# Reading the interface of a minibinder against a Prevotellaceae four-helix bundle protein

The target was a four-helix bundle protein from Prevotellaceae, and the sequence used may be just one domain of it. The binding site combined the loop at its N-terminus with neighboring helical surfaces, including the end of the last helix. All structures and binding effects described here were predicted by computation, and none were measured.

Target sequence: MELFYYRRLDVYRDAKQLAVNINEVLKSFPKEERYALTSQLQRASTSVMFNIAEGFGRYSSKERTHFLDIANGSLMEVSSQIELAEAYHYISTTQREEFDNQILSIVKQLAGLRKALLQSPNSSSLITK

Starting binder, 63 residues: SKEEKAEILIILIQQYILLKDTYLRIGEVIKNGNPTPEIIKLYADYKELAKEYFEIILELAKQ

Predicted starting complex, target first:
Amino acid sequence: MELFYYRRLDVYRDAKQLAVNINEVLKSFPKEERYALTSQLQRASTSVMFNIAEGFGRYSSKERTHFLDIANGSLMEVSSQIELAEAYHYISTTQREEFDNQILSIVKQLAGLRKALLQSPNSSSLITK
Amino acid sequence: SKEEKAEILIILIQQYILLKDTYLRIGEVIKNGNPTPEIIKLYADYKELAKEYFEIILELAKQ
């Protein structure tokens, strides 16, 4: 029995898979990057899933959207760092394109969730009619 | 234990409330707009989990 519902949601699972996939390619980065691009990419990619989880632990929609916005910022960092990794030839163009697709899928899910969280649960026209 | 059961129920009820609030809000997005495949999938995920948690809560409460 899973007590933490956020672990069952596709947006969280996709963010976790992105972090796992990035960790796999980091194993082959040059040791010179250990305290530079490697550590920066590890931080940014794990920050995505951690901030999604943080938002799910909040009761107010304002706080929930705040953490989803932080997660989205971390996705942009990952996107930028993956482009640099491709430019340095640490990953192939095919790998970079695969990461772009994973990132875009999560961005779309976060945008939908953000829009929903800004929606009033009682947005029905009952009061206005 | 009785105390341990109550603690698990409280956690599950809190999770259910968050799931239900979110799933109702996603439902409003779908109702008011041109829903994307991502929003439809999001709705289905939350709705199914809310149903599952509600059933688990009922089952545990009967014990």

Binder helix 1 ran from target M1, L3 and Y5 past R64 to the stretch from K115 to P121. Helix 2 faced target R8, L9 and D10, along with K108, G112 and L113. Each variant was made from the running best and compared with it. Mutations always refer to the binder.

## I8V

Binder I8, in helix 1, only grazed target M1 and L3. Shortening it to valine left predicted binding about the same. V8 grazed the same residues, so the missing methyl group had probably contributed little. The starting design remained the running best.

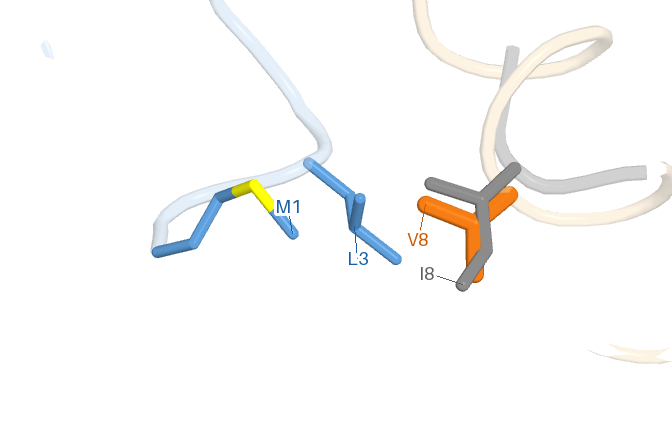
I8V beside target M1 and L3, with the old side chain in gray, the new one in orange and target residues in blue. Each close-up shows one of several predicted models, with close polar atoms joined by dashes; the text follows the consensus of the predictions, so the two can differ.

## Y46R

In helix 2, Y46 rested against target L9 and L113. Arginine here was predicted to impair binding and was dropped. The variant could not be placed reliably, so its contacts are unknown, but a flexible, charged side chain is a plausible misfit where an aromatic ring had covered leucines.

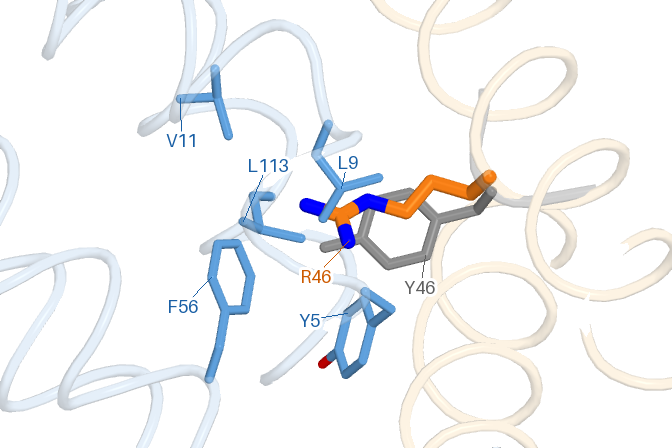
Y46R laid onto the earlier design's pose, with target Y5, L9, V11, F56 and L113.

## V29F

V29, late in helix 1, lay against target K115 and A116. With phenylalanine, the design scored level with the running best, and the mutation was not kept. F29 also reached target Q119, while binder R25 gained a hydrogen bond to target S61 and lost one to the L117 backbone. The gains and losses may have cancelled.

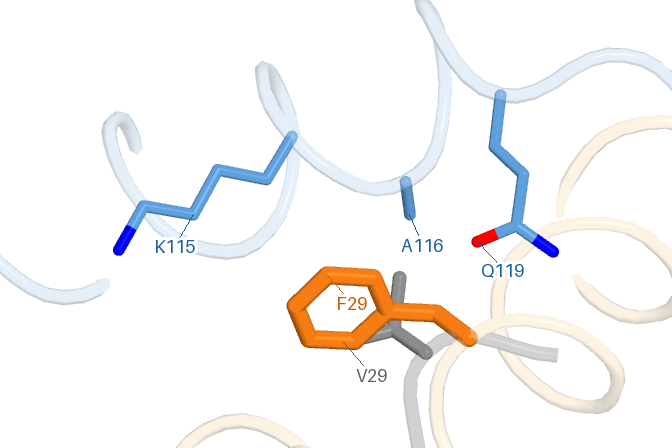
V29F with target K115, A116 and Q119.

## L12E + E28I

Both positions were in helix 1, where L12 covered target M1 and L3 and E28 leaned on target Q119. The pair made no appreciable difference to predicted binding and was set aside. E12 kept only a faint touch on M1 and L3, I28 contacted Q119 and P121, and binder Q15 added a hydrogen bond to the target L3 backbone. Either both mutations were harmless or one offset the other.

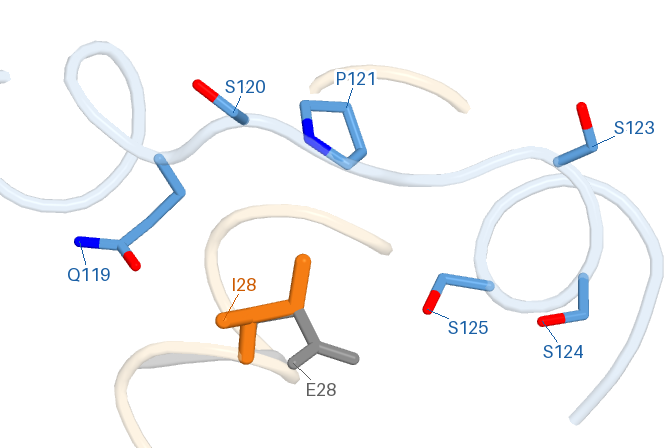
E28I with target Q119, S120, P121 and S123 to S125.

## L12D

This variant put aspartate in place of the leucine covering target M1 and L3. Predicted binding was weaker, and the running best stood. No dependable pose emerged. A short carboxylate is poorly suited to these greasy neighbors; the glutamate tried earlier may have coped through its longer chain or through help from E28I.

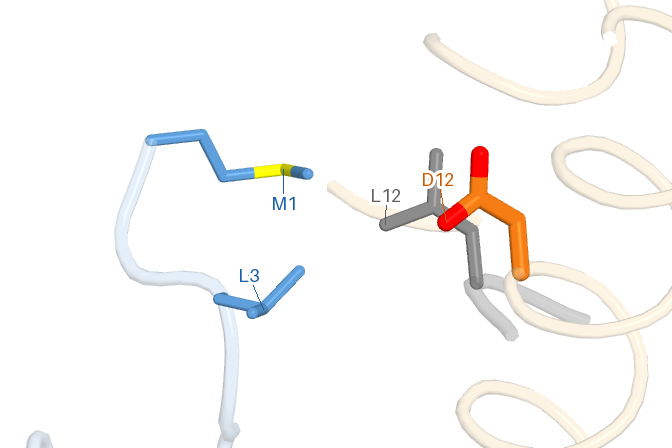
L12D with target M1 and L3.

## E28S

E28, which rested on target Q119, was cut back to serine. The modelled interface neither improved nor deteriorated, so glutamate stayed. S28 still touched Q119, suggesting that this contact needed neither a charge nor a long side chain.

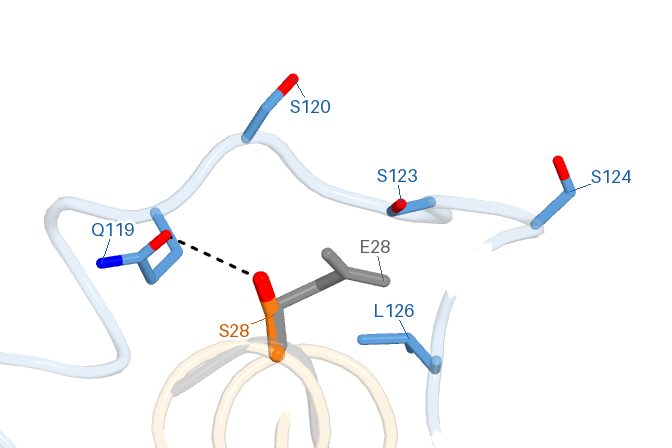
E28S with target Q119, S120, S123, S124 and L126.

## E52K

In helix 2, E52 formed a salt bridge with target R8. Reversing its charge left predicted binding essentially unchanged, and the mutation was not adopted. K52 put a positive charge close to R8, while binder L49 picked up contact with target Y5. The salt bridge was probably worth little, as is common when water can reach both partners.

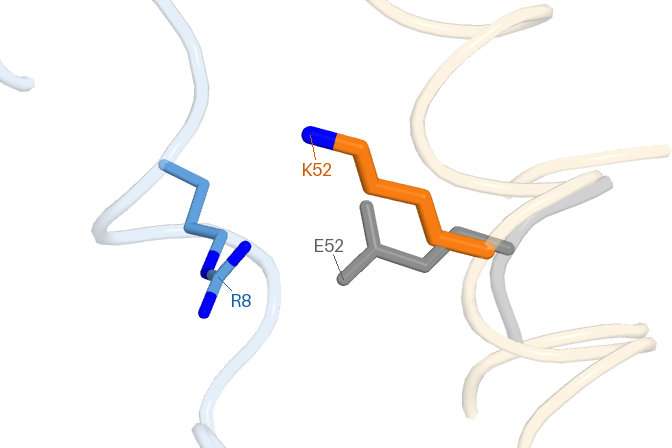
E52K with target R8.

## Q15M

Q15, in helix 1, lay against target Y5 and hydrogen-bonded to its backbone. The methionine variant scored below the running best and was discarded. Its binding pose was uncertain. Methionine is close to glutamine in size but lacks the amide, which points to the backbone hydrogen bond as the likely loss.

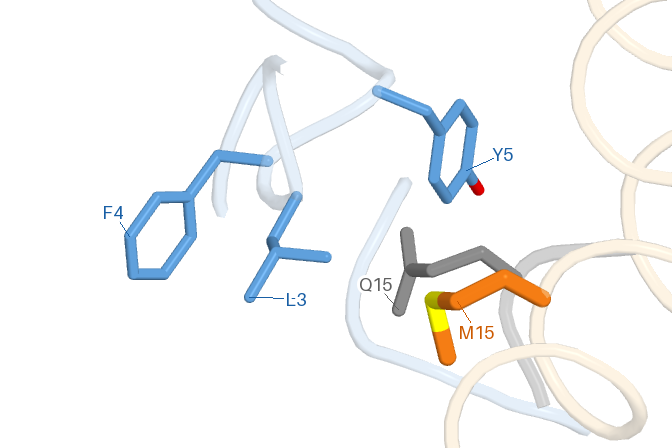
Q15M with target L3, F4 and Y5.

## L18D + E28M

In helix 1, L18 sat against target Y5 and Y59, and E28 against target Q119. Together these mutations were predicted to improve binding, and the variant became the running best.

D18 stayed against Y5, hydrogen-bonded to it and formed a salt bridge with target R64. M28 only brushed target Q119 and S125. Elsewhere, binder Q15 gained contact with target F4 and binder Y46 with Y5, while binder T22 lost its hydrogen bond to R64. A carboxylate suits a spot between a tyrosine and an arginine, making D18 the likelier contributor, but neither mutation was tested alone.

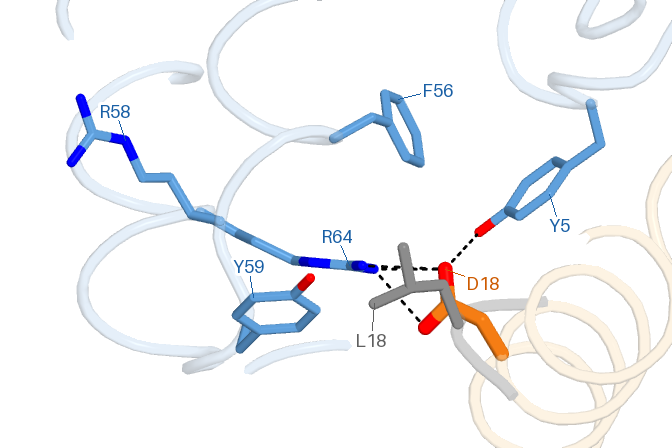
L18D with target Y5, F56, R58, Y59 and R64.

## Q15W

Binder Q15 now nestled against target L3, F4 and Y5, still bonded to the Y5 backbone. Tryptophan was predicted to destabilize the complex severely, so glutamine stayed. There was no trustworthy pose to inspect. Like methionine, tryptophan cannot reproduce the amide's bonding, and its bulk probably added crowding.

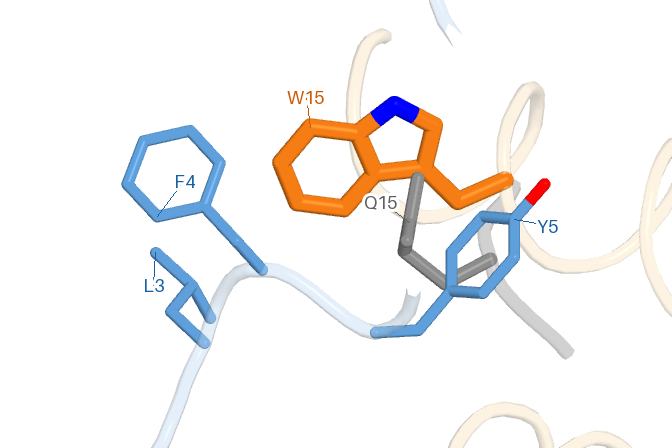
Q15W with target L3, F4 and Y5.

## D45Y

D45, in helix 2, pressed against target D10, bringing negative charges together. With tyrosine there, predicted binding was much weaker and the variant was rejected. It could not be positioned with confidence. Any benefit from removing the charge was apparently outweighed, perhaps because the rigid ring did not fit.

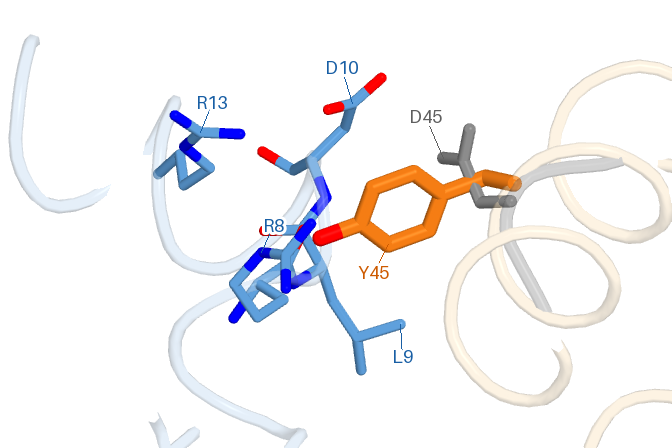
D45Y laid onto the earlier design's pose, with target R8, L9, D10 and R13.

## D45Q

The same aspartate, facing the like charge of target D10, was changed to glutamine. The modelled interface improved greatly, and this became the running best. Q45 stayed against D10 and hydrogen-bonded to both its side chain and its backbone, while binder Y46 gained a hydrogen bond to target Y5. A slim, neutral amide likely turned repulsion into attraction without the bulk of tyrosine.

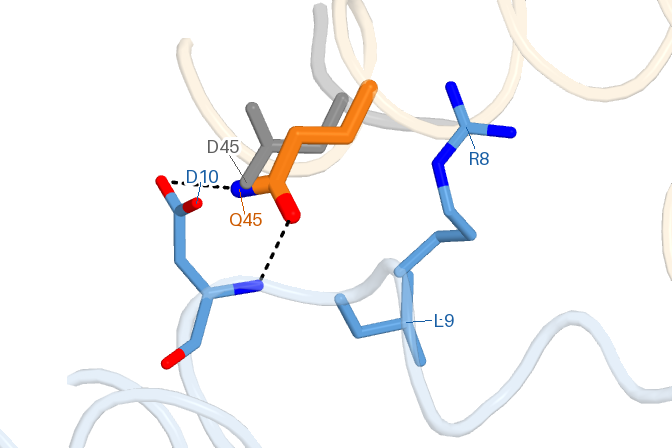
D45Q with target R8, L9 and D10.

## N32E + Y46H

N32, at the end of helix 1, scarcely reached target Q119, whereas Y46 contacted target Y5 and L9 and hydrogen-bonded to Y5. The pair was predicted to impair binding and was not carried forward. E32 made a salt bridge with target K115, but H46 retained only L9. Losing Y5 is the likelier cause, consistent with the earlier cost of replacing Y46, although these mutations were not separated.

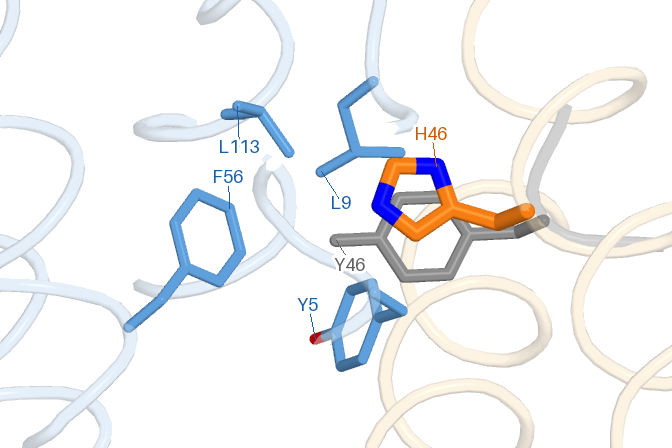
Y46H with target Y5, L9, F56 and L113.

## T22I

By now T22, in the middle of helix 1, made only glancing contact with target Y5, R64 and L113. Isoleucine was predicted to stabilize the complex and joined the running best. I22 settled against target L117. With threonine's hydrogen bond to R64 already gone, trading its hydroxyl for more hydrocarbon probably cost little and improved the nonpolar fit.

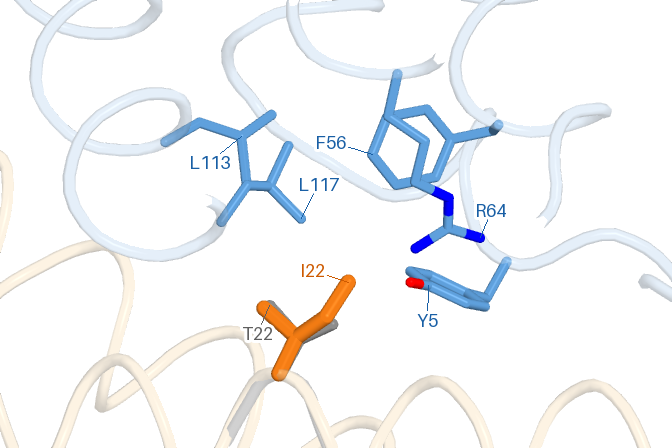
T22I with target Y5, F56, R64, L113 and L117.

## I26F + E52Y

I26, in helix 1, touched target A116, and E52 held its salt bridge to target R8. The double variant scored about even with the running best and was not kept. F26 spread over target G112, L113 and A116, while Y52 lay along R8 and hydrogen-bonded to it. Other contacts shifted, with binder L42 leaving L113 for target Q109 and G112, so the rings may have redistributed packing more than they added to it.

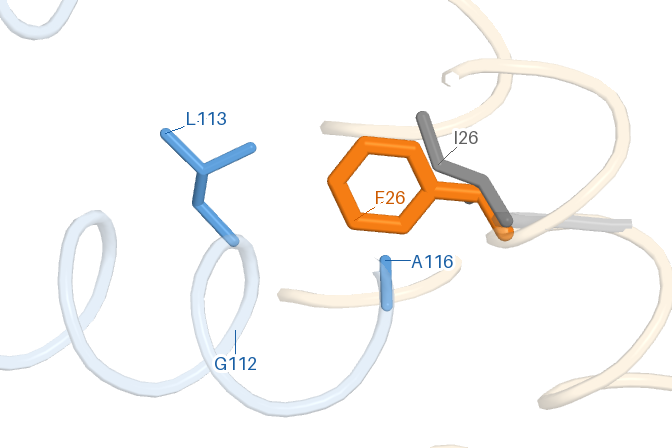
I26F with target G112, L113 and A116.

## Q45Y + L49Y

These mutations lay a turn apart in helix 2, where Q45 hydrogen-bonded to target D10 and L49 rested on target R8. The modelled interface deteriorated sharply, and both were discarded. No reliable pose was found. Tyrosine at 45 had already been very costly and here displaced the bonding amide, so it could explain the result; the effect of L49Y remains unknown.

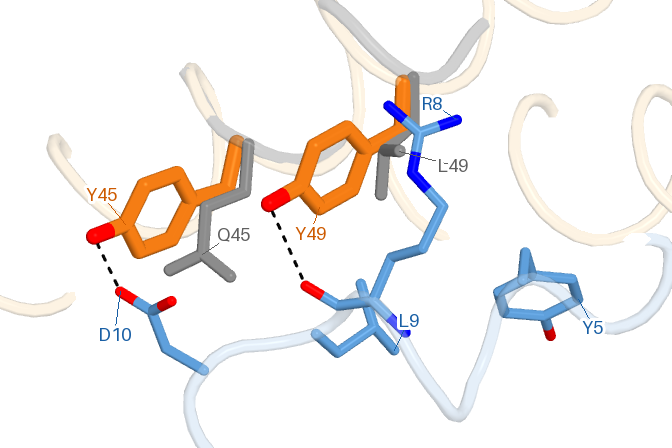
Q45Y and L49Y with target Y5, R8, L9 and D10.

## I26V

Binder I26, against target A116, was trimmed to valine. Predicted binding held steady, and isoleucine was retained. V26 still reached A116, suggesting that a modest nonpolar side chain was enough.

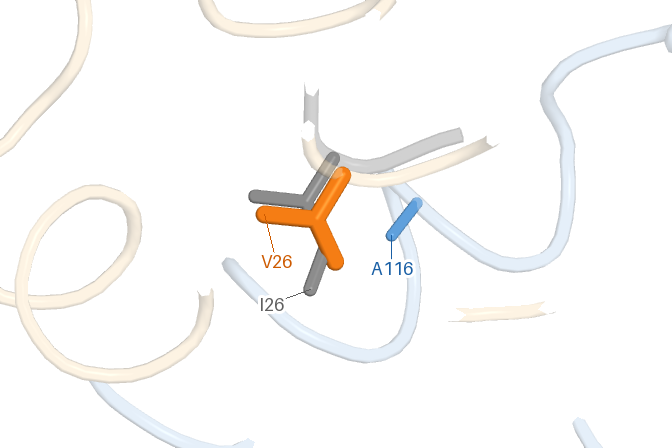
I26V with target A116.

## I22E

I22, resting on target L117, was replaced with glutamate. This variant scored below the running best and was dropped. E22 only skimmed target A116 and L117. Binder R25 lost its hydrogen bond to the L117 backbone, and binder Y46 lost its bond to target Y5. Together with the threonine comparison, this suggests a preference for nonpolar packing, even with target R64 nearby.

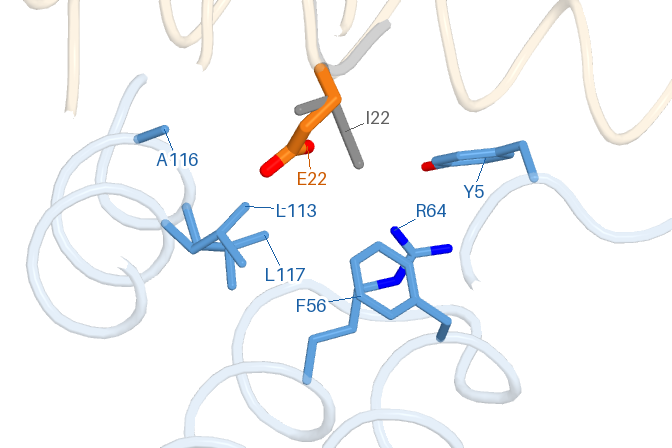
I22E with target Y5, F56, R64, L113, A116 and L117.

## L19I + E52Y

L19, in helix 1, lay against target Y5, and E52 paired with target R8. Changing both had little effect on predicted binding, so the running best stood. I19 kept the Y5 contact, and Y52 rested on R8 without a hydrogen bond. Binder L49 gained target Y5 and L9, while binder Q15 lost target F4 and binder R25 lost target P121, apparently an even trade.

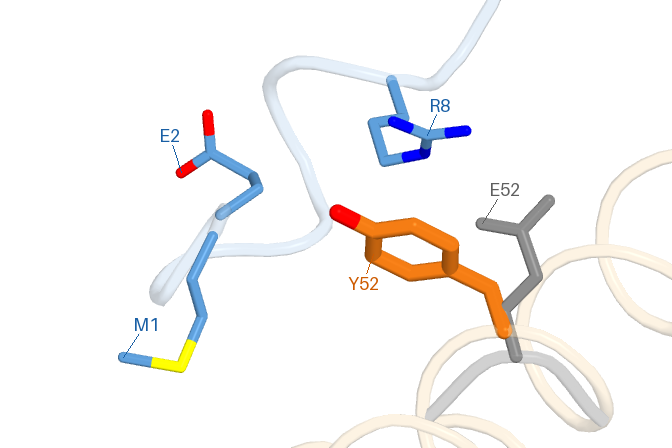
E52Y with target M1, E2 and R8.

## The overall best design

The best design carried L18D + T22I + E28M + D45Q. Its predicted binding was much stronger than that of the starting design, and its interface was modelled with confidence.

Final sequence: SKEEKAEILIILIQQYIDLKDIYLRIGMVIKNGNPTPEIIKLYAQYKELAKEYFEIILELAKQ

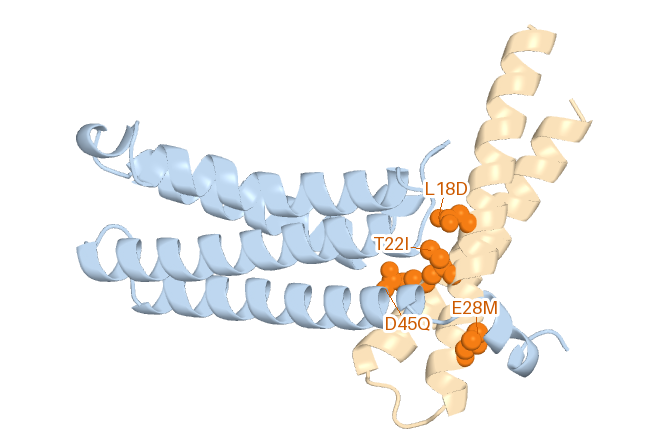
The final complex, with the target in pale blue, the binder in pale orange and side chains that differ from the start as orange spheres.

## What this target wants from a binder

The predictions favored a polar and aromatic cluster around target Y5. Binder Q15 bonded to its backbone, while D18 and Y46 contacted and hydrogen-bonded to the residue, with D18 also pairing with target R64. The case for D18 rests on a double mutation. Binder R25 and Y53 made further hydrogen bonds to the target backbone but were never varied.

The clearest predicted gain from one mutation came from a neutral amide at binder position 45, opposite target D10. Position 22 favored a nonpolar side chain against target L117, and leucine at 12 suited target M1 and L3.

Binder positions 8, 19, 26, 28, 29 and 52 tolerated the substitutions tried, some only tested in pairs, and extra contacts there brought no clear predicted benefit. The predictions argued against aspartate at 12, methionine or tryptophan at 15, glutamate at 22, aspartate or tyrosine at 45, and arginine or probably histidine at 46.